User: A lone aspartate sits in a loop at this site on a DUF1878 family protein from Bacillaceae. How does my helical minibinder meet that loop and its surroundings?

Target: MEAIHKRLDKIEFHMRLLAKMKEEGEYPFYRMVIEQGLTEEELIEVYKLCAEVNKKMHEQVEEGLLSRSSLLTHFVGMLNIKLDPLSTIRAIQAQEKLYQELMETLLKVSPYR

Starting binder: SREEERRRLEREHEEKTMQAVEVHRQIASVGRAAREAERNGGPPEEIRRLKERHARLKAEFARLLAEIPEILAELAAM

In silico complex, binder last:
């Protein structure tokens, strides 16, 4: 009974996201949320993480001490384990203008040095 | 020299960060495989192996995340 209720809540949430995608164009991050089975609470936590790291980025810039790798470590260390980090960064960059600068900053960390 | 040591630590930090990114990606991939196998009624031994691998990857991720702040502390102390 409780498990069925939780499954229905998740399905209703995914249906709301699909309806939004149909009306408003490309939503690569919402597509990931659906494909990986994130709950609404898990999605909210991802956006809270984005806000926290974005604030940290702006604080570092004001201090003249920007450390891209420390921001990436924070993001990856707290990111929902269902989500591939680089794919998520790119999807949020394409979908969320508010975090476009943050995601660009995270993508500038060299993966192969 | 002090400058050489700082550059070495900065490289180590970036390398460890990218290792954490890769391990996290593997956790997501293996976790997805385990969920799909359970949903599709896959062989119990395969599901058990995937969950064991998932747990080992999470342990590796935790070790990497514990090492990274130590590198940052060394950089700050210079």
């Amino acid at each position: 009974m409780e498990a069925i209720h939780k499954r229905l809540d998740k399905i209703e949430f995914h249906m709301r996201l699909l309806a939004k995608m149909k009306e408003e164009g490309e939503y690569p991050f919402y597509r990931m949320v659906i494909e990986q089975g994130l709950t609404e609470e898990e999605l909210i936590e991802v956006y809270k993480l984005c806000a926290e790291v974005n604030k940290k980025m702006h604080e570092q810039v004001e201090e003249g001490l920007l450390s891209r790798s420390s921001l990436l470590t924070h993001f990856v260390g707290m990111l929902n384990i269902k989500l591939d980090p680089l794919s998520t960064i790119r999807a949020i960059q394409a979908q969320e203008k508010l975090y476009q600068e943050l995601m660009e900053t995270l993508l500038k960390v060299s993966p192969y040095r | 020299s002090r400058e050489e040591e700082r550059r070495r630590l900065e490289r180590e930090h970036e390398e460890k960060t990218m290792q954490a990114v890769e391990v996290h990606r593997q956790i997501a991939s293996v976790g997805r495989a385990a969920r799909e196998a359970e949903r599709n009624g896959g062989p119990p031994e395969e599901i058990r192996r995937l969950k064991e691998r998932h747990a080992r990857l999470k342990a590796e991720f935790a070790r990497l995340l514990a090492e990274i702040p130590e590198i940052l502390a060394e950089l700050a102390a210079m």

Expert: On the binder's first helix, Arg25 lies against target Asp84, His24 hydrogen-bonds to the target backbone at Val76, Asn80 and Leu83, and Val21 nestles among target Leu72, Val76 and Pro85. The second helix covers target Thr73, Val76 and Gly77. These structures, and every verdict on whether a mutation helps binding, come from computation rather than measurement.

User: Each design mutates the incumbent, the best binder so far. What about Arg25 to Tyr with Lys58 to Met? They start against target Asp84 and at the edge of target Ile81, respectively.

Expert: The design ranks far worse, with no reliable placement on the target. Losing a positive charge beside the aspartate may be responsible, though the mutations are not separated.

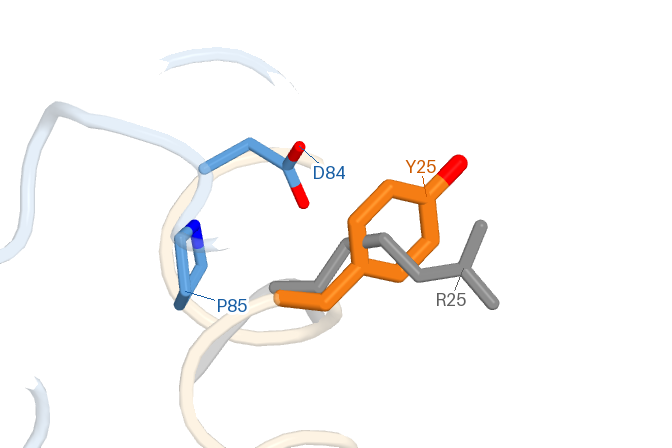
Arg25 to Tyr near target Asp84 and Pro85, with the old side chain gray, the new one orange and target residues blue. The close-ups each come from a single predicted structure, whose polar contacts are dashed; the text counts only contacts that most of the models share.

User: And His54 to Arg with Phe61 to Leu? The histidine grazes target Ile81, and the phenylalanine rests on target Val76.

Expert: The predicted effect is negative. The binder shifts, Arg54 finds no lasting partner, and Leu61 only brushes target Ile81. Leucine may be too small to replace the ring.

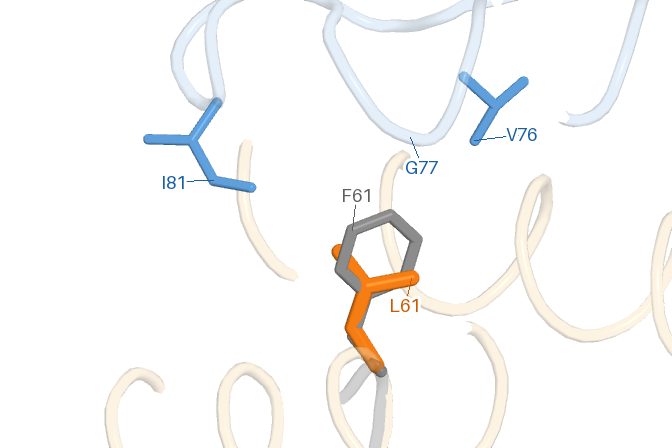
Phe61 to Leu beside target Val76, Gly77 and Ile81.

User: What of Arg35 to Lys, Phe61 to Tyr and Ile68 to Thr? Arg35 skims target Gln36 and Lys82, while the others cover target Val76 and Thr73.

Expert: This ranks better and becomes the incumbent. Tyr61 hydrogen-bonds to the backbone of target Val76 and meets Ile81, Thr68 stays on target Thr73, and binder Leu72 gains target Ser70. These gains may outweigh placing Lys35 near the like charge of target Lys82, but no single mutation can be credited.

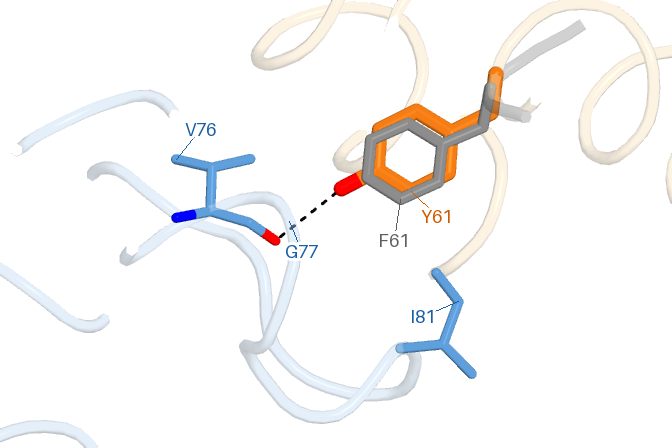
Phe61 to Tyr beside target Val76, Gly77 and Ile81.

User: Suppose Arg25 goes to Lys and Arg32 to His. The first touches target Asp84, and the second hydrogen-bonds to target Gln36.

Expert: The effect is strongly negative, and no dependable pose emerges. Lysine keeps the charge, so arginine's reach or flat tip may matter, although His32 could contribute.

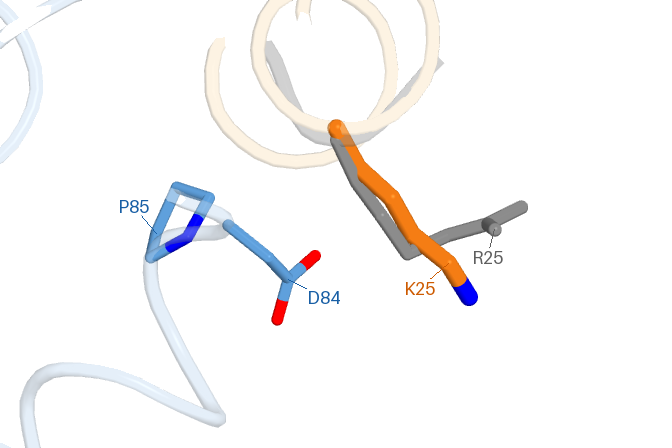
Arg25 to Lys near target Asp84 and Pro85.

User: How about Ala20 to Thr, at the fringe of target Val76, with Arg25 to Ala, beside target Asp84?

Expert: It ranks worse. Thr20 remains peripheral, Ala25 hardly reaches the aspartate, and contacts with target Leu86 and Gly77 disappear, as does the hydrogen bond to Gln36. The long arginine perhaps steadies the wider interface.

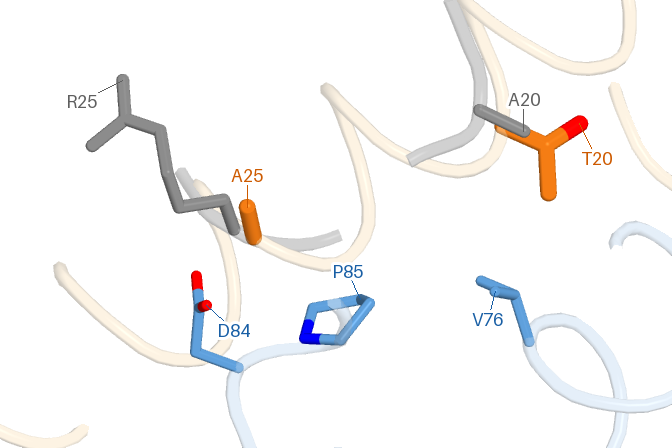
Arg25 to Ala and Ala20 to Thr, with target Val76, Asp84 and Pro85.

User: What about Met18 to Leu and Lys35 back to Arg? The methionine leans on target Pro111, and the lysine sits near target Lys82.

Expert: The predicted effect is positive, and both carry forward. Leu18 fits against target Ser110, Pro111 and Tyr112, while binder Glu14 gains a hydrogen bond to the Ser110 backbone. Arg35 takes over from Arg32 in bonding to target Gln36. Branched leucine may seat the loop more snugly, though either mutation could supply the gain.

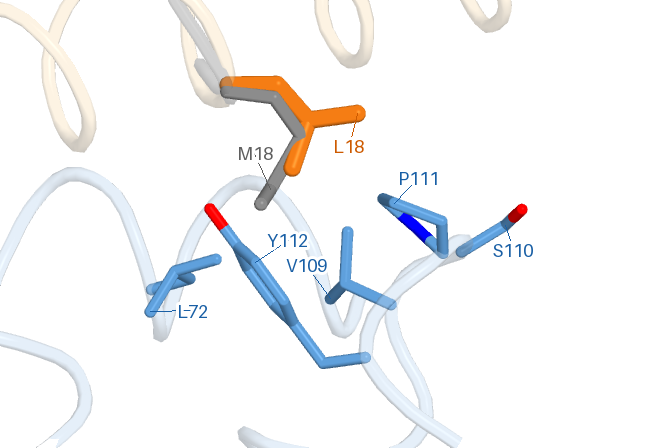
Met18 to Leu among target Leu72, Val109, Ser110, Pro111 and Tyr112.

User: Take Tyr61 to Glu with binder Leu72 to Tyr. Tyr61 engages target Val76 and Ile81, and the leucine touches target Ser70.

Expert: That pair ranks worse. The binder docks differently, with Tyr72 against target Leu8, Ile11, Glu12 and Met15. A charged glutamate probably suits the original hydrophobic patch poorly.

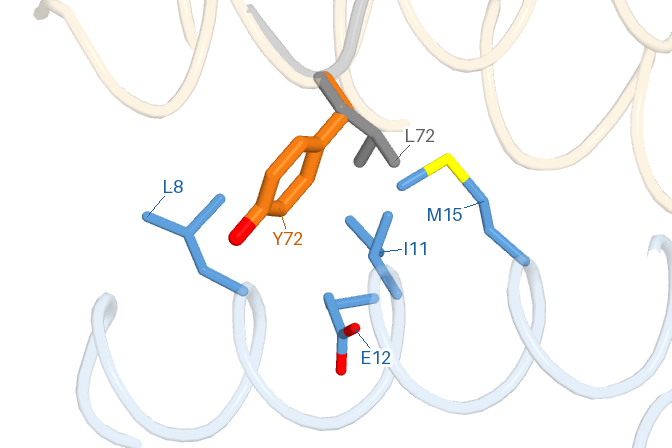
Binder Leu72 to Tyr by target Leu8, Ile11, Glu12 and Met15, with the old binder laid onto the new pose.

User: And Glu14 to Ser, Val21 to Trp and His24 to Phe? Glu14 and His24 bond to target backbone, and Val21 sits among target Leu72, Val76 and Pro85.

Expert: The design ranks far worse. In an altered pose, both new rings meet target Thr73, and Ser14 has no stable contact. Phenylalanine cannot make histidine's hydrogen bonds, and tryptophan likely overfills the valine's space.

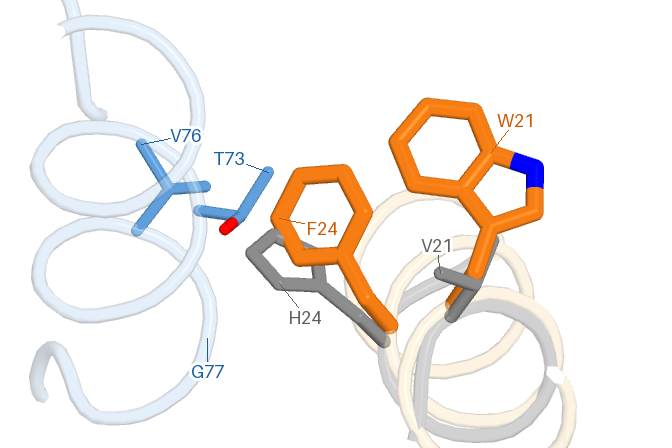
His24 to Phe and Val21 to Trp by target Thr73, Val76 and Gly77, with the old binder laid onto the new pose.

User: What happens with Ile27 to Gln, Tyr61 to Ile and Thr68 to Ser? The first two share target Ile81, and Thr68 touches target Thr73.

Expert: There is a large negative effect. The binder relocates, taking Ile61 to target Lys22 and Ser68 to target Met15. Stripping the cover from Ile81 is a plausible cause.

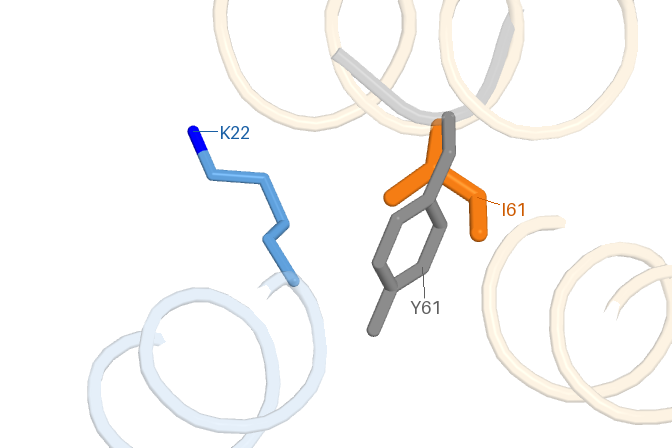
Tyr61 to Ile by target Lys22, with the old binder laid onto the new pose.

User: Consider Leu18 to Ile, Val21 to Leu and His24 to Leu. Their target partners include Pro111, Val76 and the Leu83 backbone, respectively.

Expert: These rank far worse, leaving the pose uncertain. Leu24 cannot hydrogen-bond through its side chain, which may explain it, though the other shape changes could also hurt.

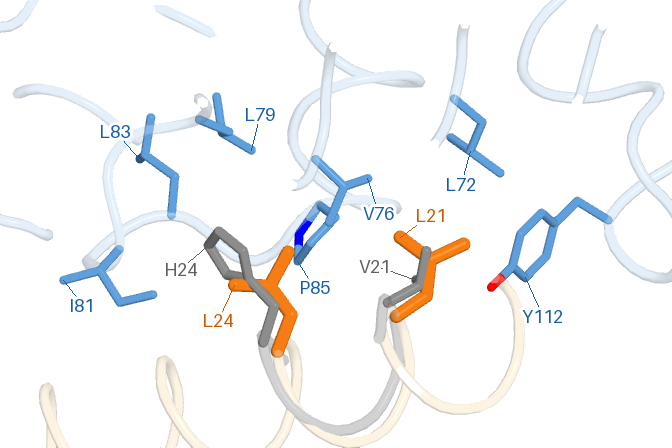
His24 to Leu and Val21 to Leu near target Leu72, Val76, Ile81 and Pro85, with the variant laid onto the earlier pose.

User: What about Ala20 to Val, Arg32 to His and Tyr61 to Trp? Ala20 grazes target Val76, Arg32 touches target Gln36, and Tyr61 bonds to the Val76 backbone.

Expert: The ranking is about level, so the incumbent stays. Val20 remains marginal, His32 hydrogen-bonds to target Gln36, and Trp61 covers target Gly77 and Ile81. Another aromatic ring seems acceptable even without tyrosine's bond.

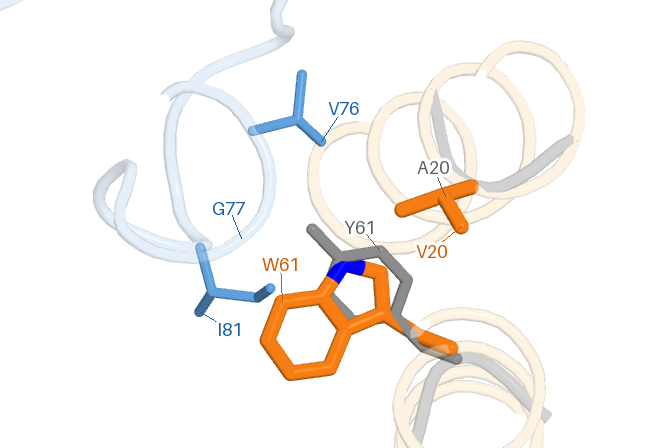
Tyr61 to Trp and Ala20 to Val beside target Val76, Gly77 and Ile81.

User: And Thr17 to Leu, Leu18 to Met and Tyr61 to Phe? Thr17 hydrogen-bonds to target Thr73, Leu18 spans target Ser110 to Tyr112, and Tyr61 bonds to target Val76.

Expert: The predicted effect is sharply negative. Leu17 keeps contact but loses the bond, Met18 retains only target Pro111, and binder Glu14 releases that loop. Phe61 lies over target Val76 and Gly77. The losses along the first helix look the likelier cause.

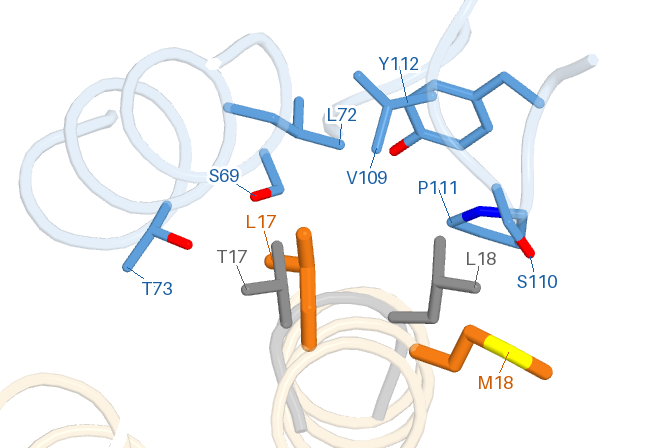
Thr17 to Leu and Leu18 to Met near target Ser69, Leu72, Thr73 and Pro111.

User: How do Glu14 to Leu, His24 to Val and Tyr61 to Ile fare? Each original hydrogen-bonds to target backbone, around Ser110 or Val76.

Expert: They rank far worse. The pose changes, with Val24 on target Thr73 and Val76, Ile61 on target Gly77, and Leu14 unengaged. Greasy side chains presumably cannot fix the orientation as directional bonds do.

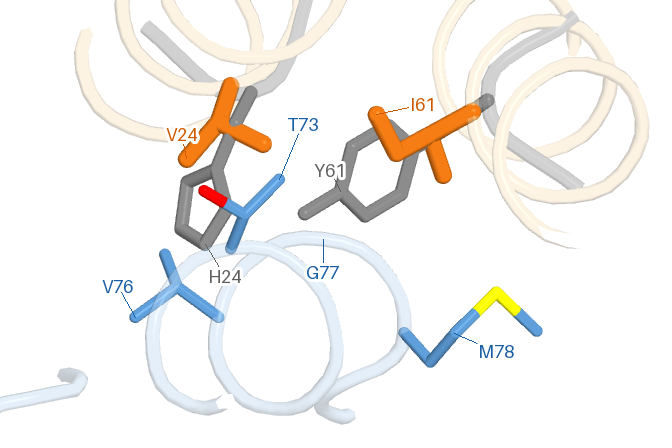
His24 to Val and Tyr61 to Ile by target Thr73, Val76 and Gly77, with the old binder laid onto the new pose.

User: What of Tyr61 to Phe, Pro69 to Gly and binder Leu72 to Glu? Tyr61 engages target Val76 and Ile81, Pro69 has no regular partner, and the leucine meets target Ser70.

Expert: The design ranks better and takes over as incumbent. Phe61 covers target Val76 and Gly77, Gly69 stays free, and Glu72 skims target Ser70 and Thr73. Leu18 gains target Val109, while His24 trades backbone bonds at target Val76 and Asn80 for Leu79. The helices may settle differently, but the contacts do not clearly explain the gain.

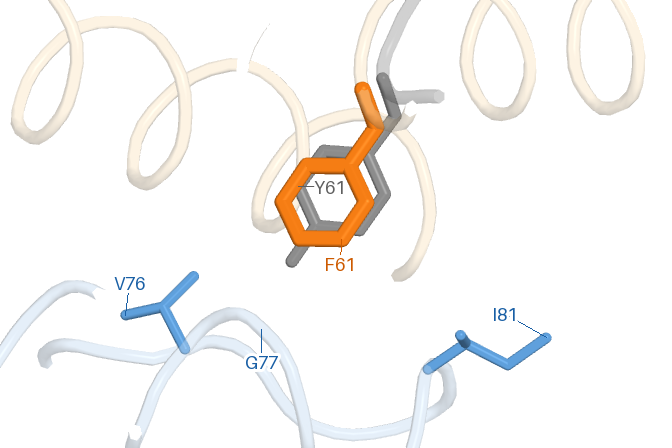
Tyr61 to Phe beside target Val76, Gly77 and Ile81.

User: Suppose Leu18 goes to Met and Val21 to Thr. Leu18 touches target Val109 and Pro111, and Val21 contacts target Leu72, Val76, Pro85 and Leu86.

Expert: It ranks far worse. In a different pose, Met18 loses its hold and Thr21 merely brushes target Pro111. Threonine resembles valine in shape, but its hydroxyl is probably unwelcome in that hydrophobic cluster, and methionine may add to the cost.

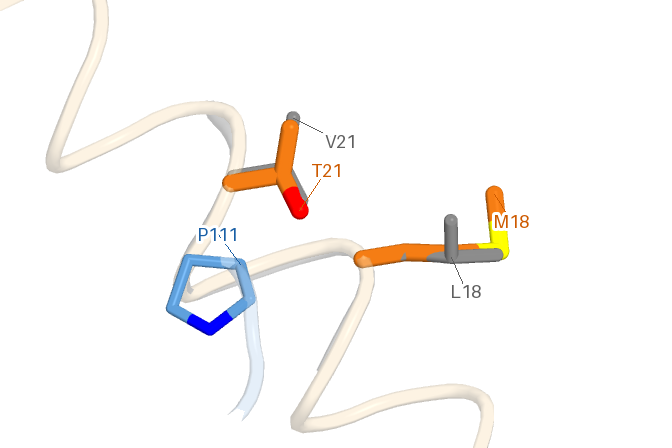
Val21 to Thr and Leu18 to Met by target Pro111, with the old binder laid onto the new pose.

User: And Arg11 to Gln, Arg25 to Tyr and Phe61 to Tyr? Arg11 has no consistent contact, Arg25 meets target Asp84, and Phe61 covers target Val76 and Gly77.

Expert: The effect is strongly negative, without a trustworthy pose. Earlier incumbents accommodate Tyr61, so suspicion falls mainly on losing Arg25.

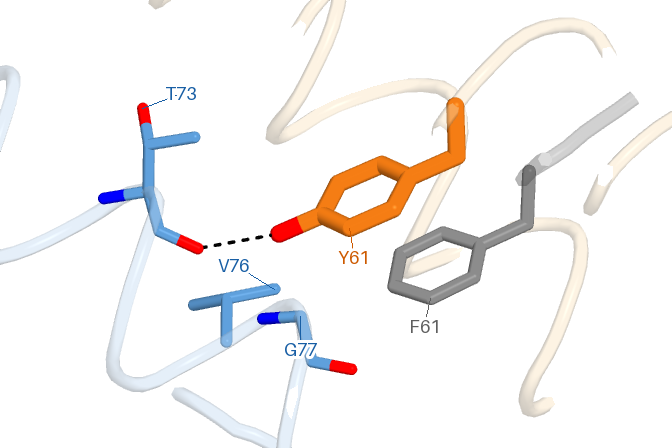
Phe61 to Tyr near target Thr73, Val76 and Gly77.

User: What about Arg25 to Phe, beside target Asp84, with Arg35 to Trp, at the margin of target Gln36 and Lys82?

Expert: This ranks far worse. The binder repositions, with Trp35 against target Gln36 and Lys82 but Phe25 unpartnered. The new contact apparently cannot make up for losing arginine beside the aspartate.

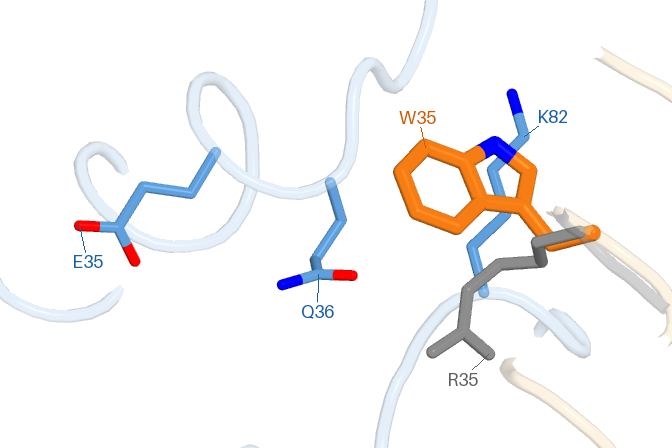
Arg35 to Trp by target Glu35, Gln36 and Lys82, with the old binder laid onto the new pose.

User: How about Arg35 to Pro, Leu65 to His and Glu72 to Val? Leu65 rests on target Gly77, while the others make only glancing contact.

Expert: The predicted effect is large and negative, and the binder has no clear placement. Proline may disrupt the helix, and polar histidine may fit poorly over the glycine.

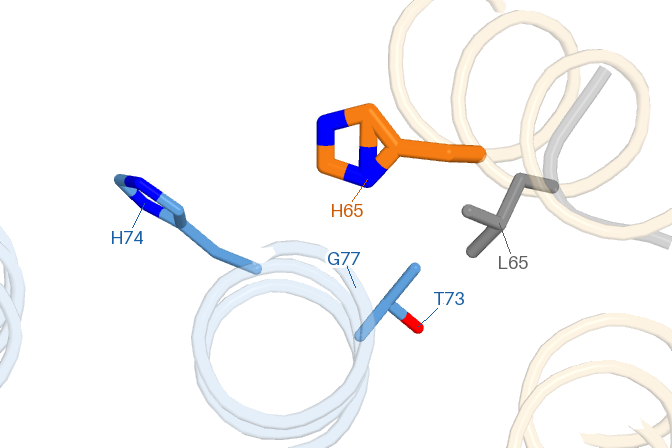
Leu65 to His near target Thr73, His74 and Gly77.

User: Which design is best overall?

Expert: The incumbent, carrying Met18 to Leu, Ile68 to Thr, Pro69 to Gly and Leu72 to Glu. It ranks far better than the start, and its interface is predicted with confidence.

Final binder: SREEERRRLEREHEEKTLQAVEVHRQIASVGRAAREAERNGGPPEEIRRLKERHARLKAEFARLLAETGEIEAELAAM

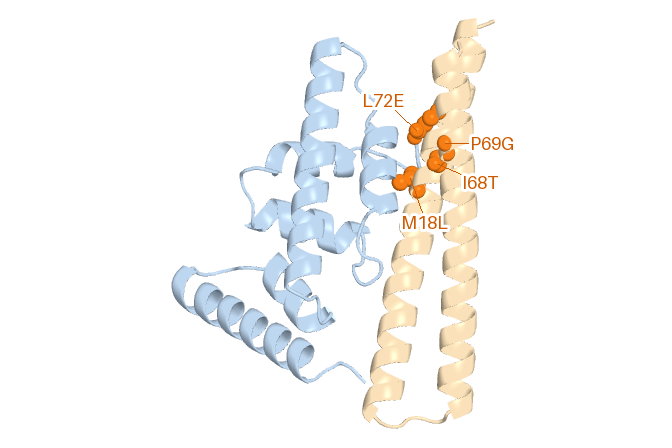
The final complex, with the target pale blue, the binder pale orange and side chains that differ from the start as orange spheres.

User: So what does this target want from a binder?

Expert: The predictions favor a compact hydrophobic center flanked by hydrogen bonds, although grouped mutations make each preference an inference. On the first helix, that means a small nonpolar Val21 among target Leu72, Val76, Pro85 and Leu86, His24 bonding to the target's loop backbone, and Arg25 beside target Asp84. Thr17 supplies a hydroxyl for target Thr73, while Glu14 and Leu18 hold the target loop from Val109 to Pro111.

On the second helix, they favor an aromatic ring at position 61, Leu65 over target Gly77, and Thr68 against target Thr73. Binder positions 20 and 32 appear more forgiving. The predictions argue against replacing Arg25, even with lysine, putting hydrophobic residues in place of His24 or Thr17, making position 21 bulky or polar, removing the ring at 61, or introducing proline into the first helix.